# Editing a minibinder against bacterial ribosomal protein bL21

The target is the bacterial large ribosomal subunit protein bL21.

Target sequence: MSKEYAVINAGSKQYVVSQGDILRIETVGKEKGEEITFTPIAIKNGDLLVTDKEVLKDKSVKGTVVRNGRAKKIVVFKMKRRKDERKKRGHRQNFTEVKITGIA

Starting binder sequence: MTIEELKELFKEHGFTLRIKISDPVRVKFESPENDEEYEVLMIPIIFEVEDKNGNIRIFEQEMRAKYSDEDILEIISIRANYALEILLNQ

The two are predicted to dock like this:
Amino acid sequence: MSKEYAVINAGSKQYVVSQGDILRIETVGKEKGEEITFTPIAIKNGDLLVTDKEVLKDKSVKGTVVRNGRAKKIVVFKMKRRKDERKKRGHRQNFTEVKITGIA
Amino acid sequence: MTIEELKELFKEHGFTLRIKISDPVRVKFESPENDEEYEVLMIPIIFEVEDKNGNIRIFEQEMRAKYSDEDILEIISIRANYALEILLNQ
């Protein structure tokens, strides 16, 4: 049952999260085990959707940094491209994985 | 709001809204508690907003493939309205 969620901004994207989710966001300069807090844009609790900024400013979405890393480029099956001498490198983005520990 | 209602709302402010819901993408994570890999299905959603001069701005949303159709529409509406607020305040 996915009747409880929050909507947060992290970096350039918006994420829909529930407690216990692990999400991969743009790096935030925090070490494993550190807490990160997001201000929600919306919270759904049961059948009630809260979007009023005055209510939401007192709410928070808490997460714990699980790890930092660099994303690898997803390799498309190479038969579709001329690339025999191409280096196996793409643009890699640093990321932080965060486990959502609470929505309140 | 329905997607068609959202598009009409944007049109009223001089924008053309296009919503692109991608096929689910498998994403692998490692559990911090037991080193096991697990996969989730993620749905990337792209909101393209074109102004009357042809300039296009992109807004992105991600969600897991676990929400009902009703929740998905609600989630899309939240993103679109947030994007519109940004556009009207620039």
């Amino acid at each position: 049952m996915s009747k409880e969620y929050a909507v947060i901004n992290a970096g350039s994207k918006q994420y829909v999260v529930s407690q216990g989710d692990i999400l991969r966001i743009e790096t935030v300069g925090k070490e494993k085990g550190e807490e990160i807090t997001f201000t929600p844009i919306a919270i759904k609790n049961g059948d009630l959707l809260v979007t009023d900024k005055e209510v939401l400013k007192d709410k928070s979405v808490k997460g714990t940094v699980v790890r930092n890393g660099r994303a690898k480029k997803i390799v498309v099956f190479k038969m579709k491209r001329r690339k025999d001498e191409r280096k196996k490198r793409g643009h890699r983005q640093n990321f932080t994985e965060v486990k959502i520990t609470g929505i309140a | 709001m329905t997607i068609e209602e959202l598009k009409e709302l944007f049109k009223e402010h001089g924008f053309t809204l296009r919503i692109k819901i991608s096929d689910p993408v498998r994403v692998k994570f490692e559990s911090p508690e037991n080193d096991e890999e697990y996969e989730v299905l993620m749905i990337p959603i792209i909101f393209e907003v074109e102004d009357k001069n042809g300039n296009i701005r992109i807004f992105e949303q991600e969600m897991r493939a676990k929400y009902s159709d009703e929740d998905i529409l609600e989630i899309i509406s939240i993103r679109a309205n947030y994007a519109l607020e940004i556009l009207l305040n620039q």

All structures, and all judgements of whether an edit alters binding, come from computation rather than measurement.

## Step 1: R64I

The starting design serves as the baseline, the best design so far. Its R64, in strand 4, forms a salt bridge with target D21 and a hydrogen bond to the backbone of target I22. With R64I, predicted binding is weaker, and the edit is dropped. The variant cannot be placed reliably on the target. Isoleucine can make neither polar bond, but without a trustworthy structure the cause remains uncertain.

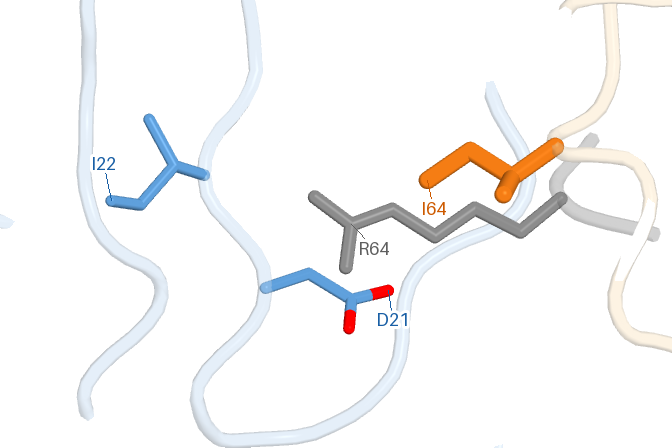
R64I near target D21 and I22, with the old side chain in gray, the new one in orange and target residues in blue. These views use one predicted model apiece and draw its polar contacts as dashes; the description keeps to bonds found in a majority of the models.

## Step 2: F29Y + K66Q

Binder F29, in strand 2, rests against target I22, R24 and E97, while the loop residue K66 pairs with target D21. The two edits together are predicted to weaken binding and are not kept. Y29 loses R24, and Q66 only brushes target K3 and S18. Packing also loosens at binder P32, Q61 and E74. The missing salt bridge or the added hydroxyl could be responsible.

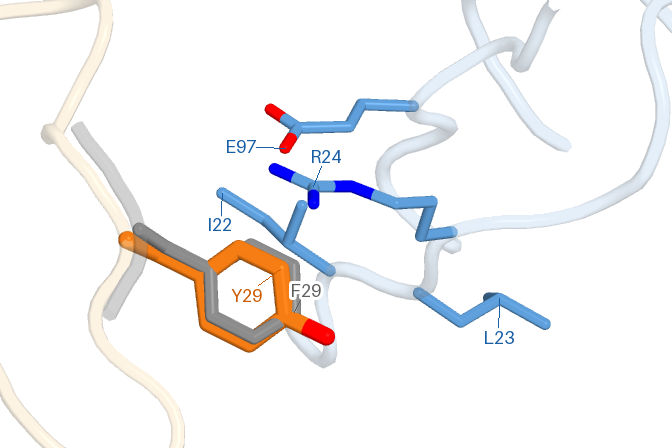
F29Y beside target I22, L23, R24 and E97.

## Step 3: R64K + D71N

Binder R64 bridges to target D21, and D71, in helix 2, to target K44. The modelled interaction gets much weaker, so the baseline stands. No dependable arrangement of the complex emerges. Lysine keeps a positive charge while asparagine gives up a negative one, but their effects cannot be separated.

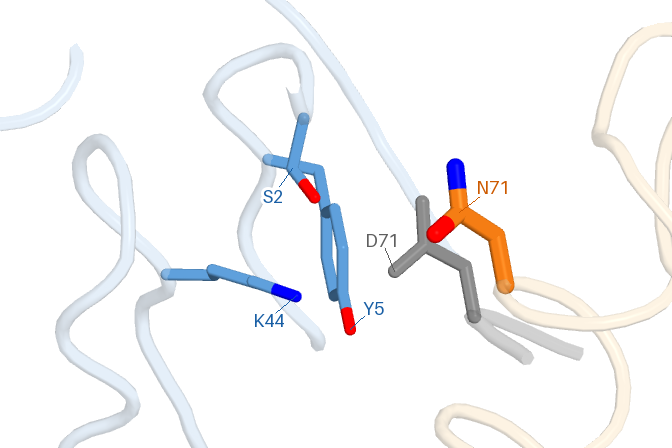
D71N with target S2, Y5 and K44.

## Step 4: R79A

In helix 2, binder R79 lies against target Q14 without a salt bridge. The alanine variant is predicted to bind far better and becomes the baseline. A79 hardly reaches Q14, but binder I78 gains contact with target I41. Removing a long, charged side chain may let the helix settle closer to the target's hydrophobic surface.

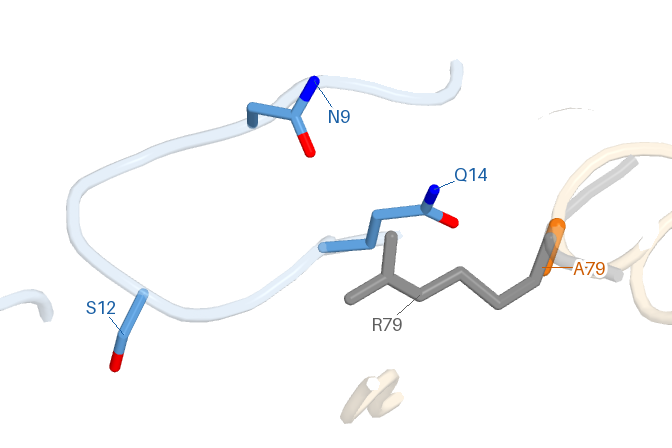
R79A near target N9, S12 and Q14.

## Step 5: Y82W

Binder Y82, further along helix 2, contacts target N9 and I41 and hydrogen-bonds to N9. Tryptophan is predicted to be harmful here and is discarded. W82 touches the same residues but lacks the hydrogen bond, and binder I78 loses I41. The site probably suits tyrosine's hydroxyl and smaller ring.

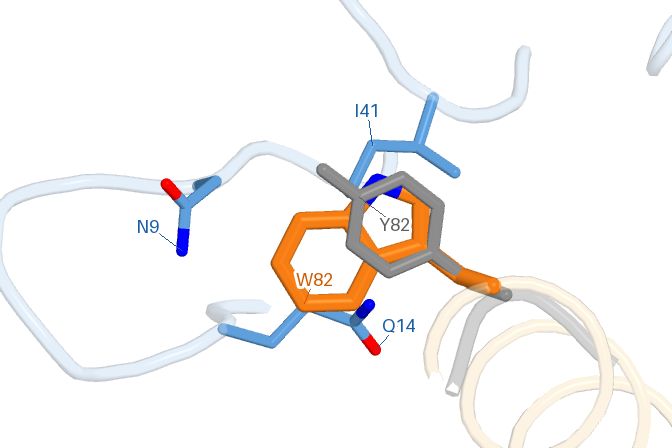
Y82W with target N9, Q14 and I41.

## Step 6: E60K + Q61L

Both positions belong to binder strand 4. E60 lies along target K13 and pairs with Q14 through the backbone, while Q61 hydrogen-bonds to target Q14 and touches V16. Predicted binding is stronger, and both edits are carried forward. K60 keeps the contacts of E60, L61 sits against target Q14 and Y15, and binder F29 gains target L23. Leucine may supply useful nonpolar packing beside the paired strands, though neither edit is tested alone.

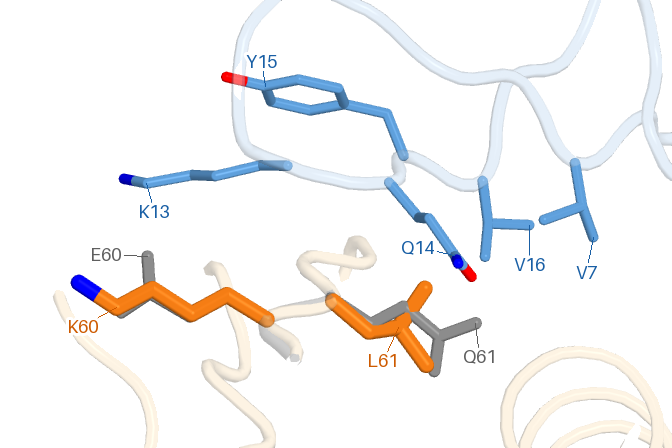
E60K + Q61L with target V7, K13, Q14, Y15 and V16.

## Step 7: E30F + E74Q

Binder E30, in strand 2, only grazes target I22. E74, in helix 2, hydrogen-bonds to target Y5, forms a salt bridge with K44 and touches L49. The pair is predicted to be harmless but brings no gain, so it is not adopted. F30 remains marginal, and Q74 keeps L49 and hydrogen-bonds to K44. Binder D71 gains target Y5, while P32 loses I22. A neutral polar group may be an adequate partner for K44.

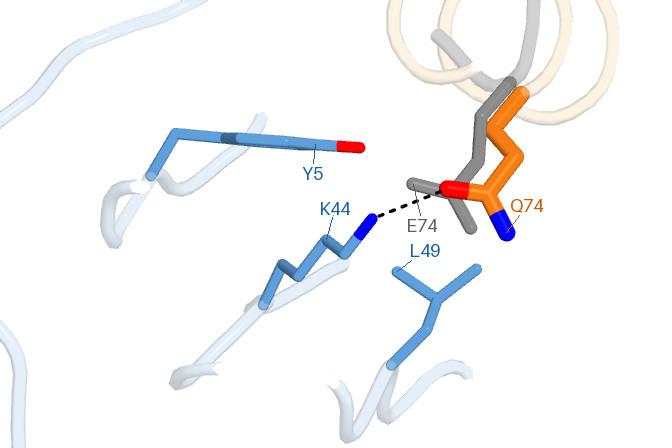
E74Q beside target Y5, K44 and L49.

## Step 8: F29W + Y38I

Binder F29 now contacts target I22, L23 and E97, whereas Y38, in strand 3, scarcely meets I22. This variant is predicted to bind worse and is set aside. W29 loses E97, and I38 has no lasting contact. Binder E33 also loses its salt bridge to target K99, and R64 its packing against D21 and hydrogen bond to I22. The bulky indole may displace this side of the binder, although Y38I could contribute.

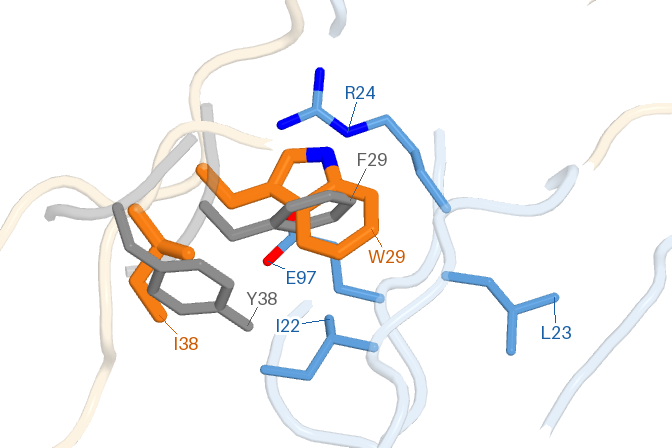
F29W + Y38I near target I22, L23, R24 and E97.

## Step 9: K60R + R64A

Binder K60 runs along target K13 and bonds to the Q14 backbone, and R64 engages target D21 and I22. Predicted binding is essentially unchanged, and the baseline stays. R60 reproduces the lysine's contacts, while A64 makes no consistent contact. Unless R60 compensates, the bonds of R64 appear dispensable in this baseline, despite step 1.

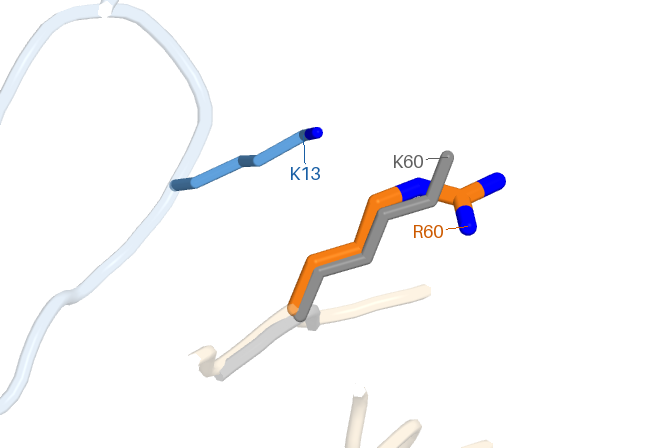
K60R next to target K13.

## Step 10: R64M

This edit acts alone on binder R64, the partner of target D21 and the I22 backbone. The modelled interaction stays about as strong, and arginine is retained. M64 leans against D21 with neither polar bond, which suggests that the charge adds little here. Isoleucine may have fared differently because of its branched shape or because it was tried in the starting design.

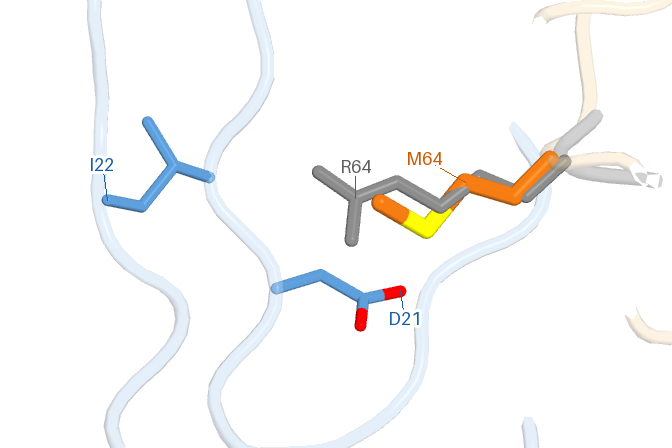
R64M with target D21 and I22.

## Step 11: F29L + E30Y

In binder strand 2, F29 touches target I22, L23 and E97, and E30 makes only glancing contact with I22. The combination is predicted to strengthen binding and forms the new baseline. L29 keeps I22 and E97, while Y30 lies against target V66 and R67 and makes a hydrogen bond involving the backbone with E97. Binder E37 gains a salt bridge to R67, though P32 loses I22. A smaller residue at 29 may help the neighbouring ring reach this additional surface, but the credit belongs to the pair.

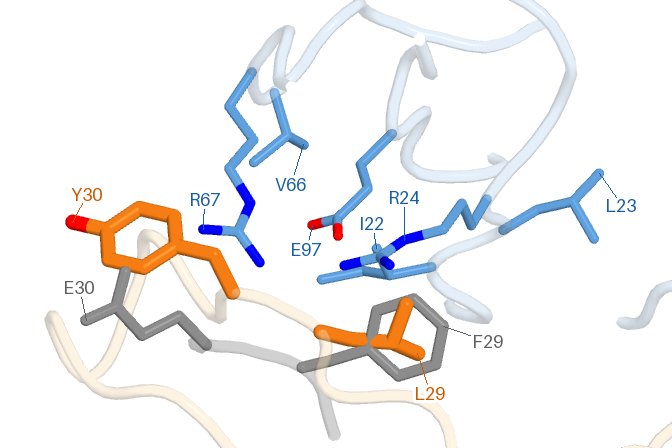
F29L + E30Y among target I22, L23, R24, V66, R67 and E97.

## Step 12: K28L + K60P

Binder K28, in strand 2, has a backbone-mediated hydrogen bond with target R24, and K60 contacts target K13 and Q14. The edits are predicted to be neutral and are not carried forward. L28 keeps its bond and adds one to target R67, and P60 preserves the backbone pairing with Q14. Binder A79 and Y82 gain Q14, while I78 loses I41 and Y82 its hydrogen bond to N9. Both edited sites probably tolerate change because their bonds use the main chain.

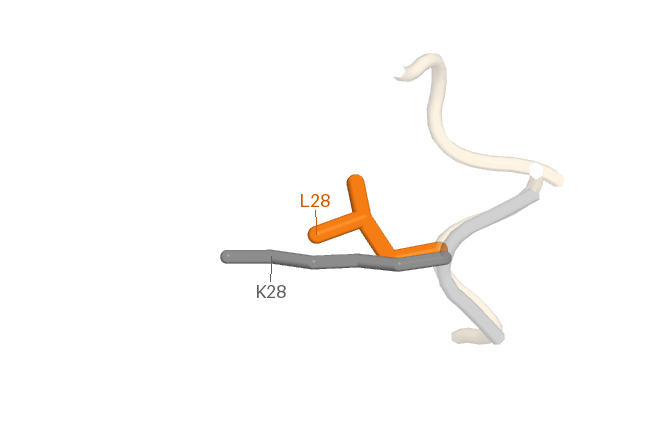
K28L, with no target residue near enough to be drawn.

## Step 13: Y30E + K60E

These edits restore the starting residues where binder Y30 meets target V66, R67 and E97 and where K60 meets K13 and Q14. The modelled interaction gets weaker, and the baseline holds. E60 retains the contacts of K60. E30 forms a salt bridge with R67 but gives up V66 and E97. Binder E33 and E37 lose their salt bridges and I78 loses I41, though Y82 gains Q14. Loss of the tyrosine's broad contact is a plausible cause, but it is not isolated.

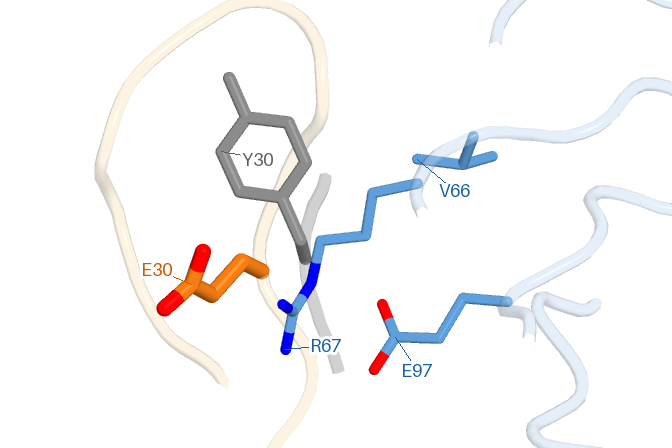
Y30E beside target V66, R67 and E97.

## Step 14: E39P

Binder E39, in strand 3, has no persistent contact with the target. Proline is predicted to be harmless, with no benefit that would change the baseline. P39 likewise stays clear of the target, which probably explains the tolerance, and the only new contact is between binder Y82 and target Q14.

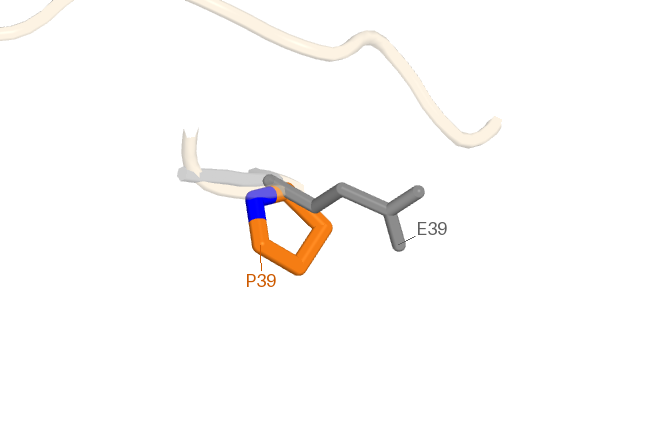
E39P, with no target residue within drawing range.

## Step 15: M63S + E85W

Binder M63, in strand 4, rests on target V16, and E85, in helix 2, forms a salt bridge with target K53. The variant is predicted to bind about equally well and is not kept. S63 almost loses V16, while W85 and binder Y82 lie against K53. Packing is lost between binder R64 and target D21 and between Y82 and N9. The gains may offset the losses, or neither site may matter much.

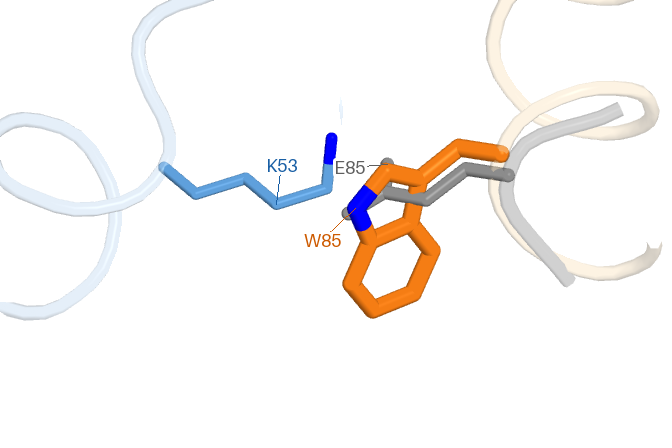
E85W next to target K53.

## Step 16: R64L

Leucine replaces binder R64, which bonds to target D21 and the I22 backbone. Predicted binding hardly changes, so the baseline remains. L64 only skims D21. As with methionine and alanine, the rest of the interface seems able to hold without the arginine.

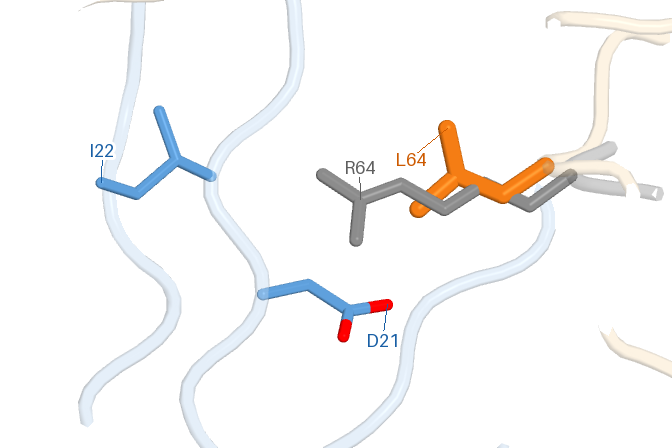
R64L near target D21 and I22.

## Step 17: I78E

Binder I78 projects from helix 2 into a patch formed by target V7, I41, A42 and L49. Glutamate is predicted to be very harmful and is rejected. The model finds no convincing binding geometry. Burying a carboxylate among these nonpolar side chains would probably cost hydration energy with no partner to repay it.

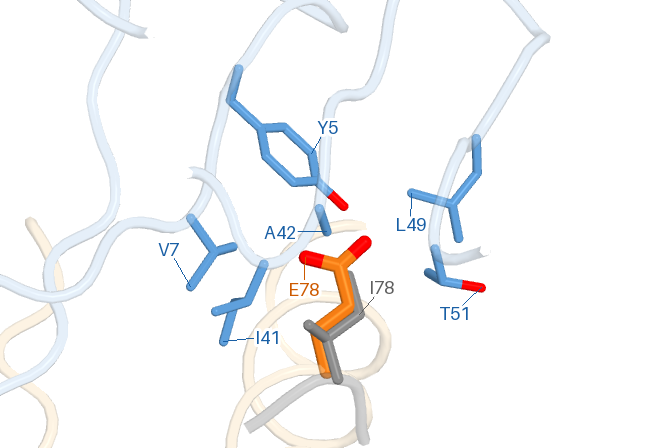
I78E, laid onto the baseline's pose, with target Y5, V7, I41, A42, L49 and T51.

## Step 18: L29Y + I78Y

Binder L29 contacts target I22 and E97, and I78 fills the patch of target V7, I41, A42 and L49. Predicted binding is far weaker, and neither edit is kept. Y29 shifts to target R24, while Y78 keeps A42 and L49 and reaches T51 but loses V7 and I41. Binder Y30 loses its hydrogen bond to E97, E37 its bridge to R67 and L61 its contact with Y15, although D71 gains Y5. Either ring may be too large for its site.

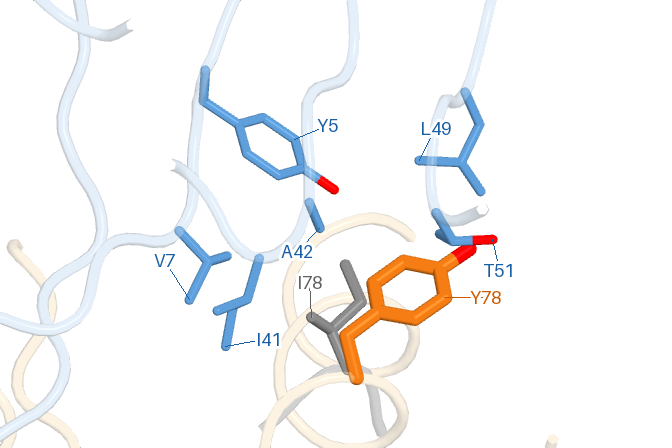
I78Y with target Y5, V7, I41, A42, L49 and T51.

## The final design

The best design is that of step 11, carrying F29L + E30Y + E60K + Q61L + R79A. It is predicted to bind far better than the starting design, and its interface is modelled with confidence.

Final binder sequence: MTIEELKELFKEHGFTLRIKISDPVRVKLYSPENDEEYEVLMIPIIFEVEDKNGNIRIFKLEMRAKYSDEDILEIISIAANYALEILLNQ

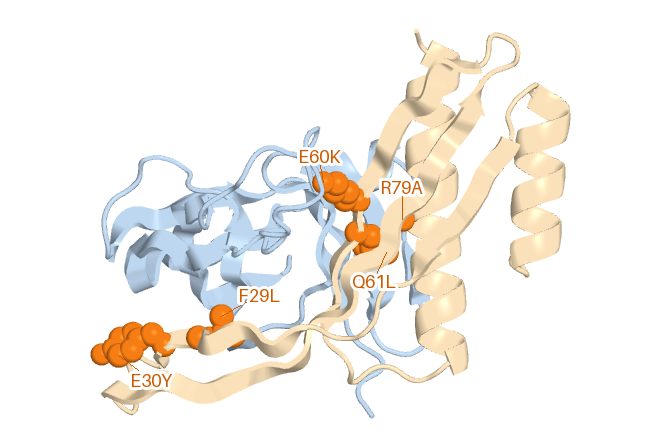
The final complex, with the target in pale blue, the binder in pale orange and the side chains that differ from the start as orange spheres.

## What the predictions favor against bL21

The predictions favor a compact hydrophobic residue at binder position 78, facing target V7, I41, A42 and L49. Glutamate there is strongly disfavored, as is tyrosine when combined with L29Y. Nearby, alanine is much preferred to arginine at 79, and tyrosine, which hydrogen-bonds to target N9, is preferred to tryptophan at 82. Binder Y67 and I75 cover target Y5 and V16 but remain untested.

Binder strand 4 pairs with the backbone of target Q14 and V16 through positions 60 and 62. Position 60 accepts lysine, arginine or proline in the combinations tried, and L61, introduced with K60, adds packing against target Y15. In strand 2, the favored pair is leucine at 29, against target I22, and tyrosine at 30, against V66 and R67. Every variant with tyrosine or tryptophan at 29 is predicted to bind worse, though each carries a second edit.

Several salt bridges appear less important. Those of binder R64, E74 and E85 can each be lost in improved baselines with little predicted change, although isoleucine at 64 and R64K + D71N are disfavored in the starting design. Overall, the predictions favor paired strands and closely fitting nonpolar side chains, with no charge or excess bulk in the target's hydrophobic patch.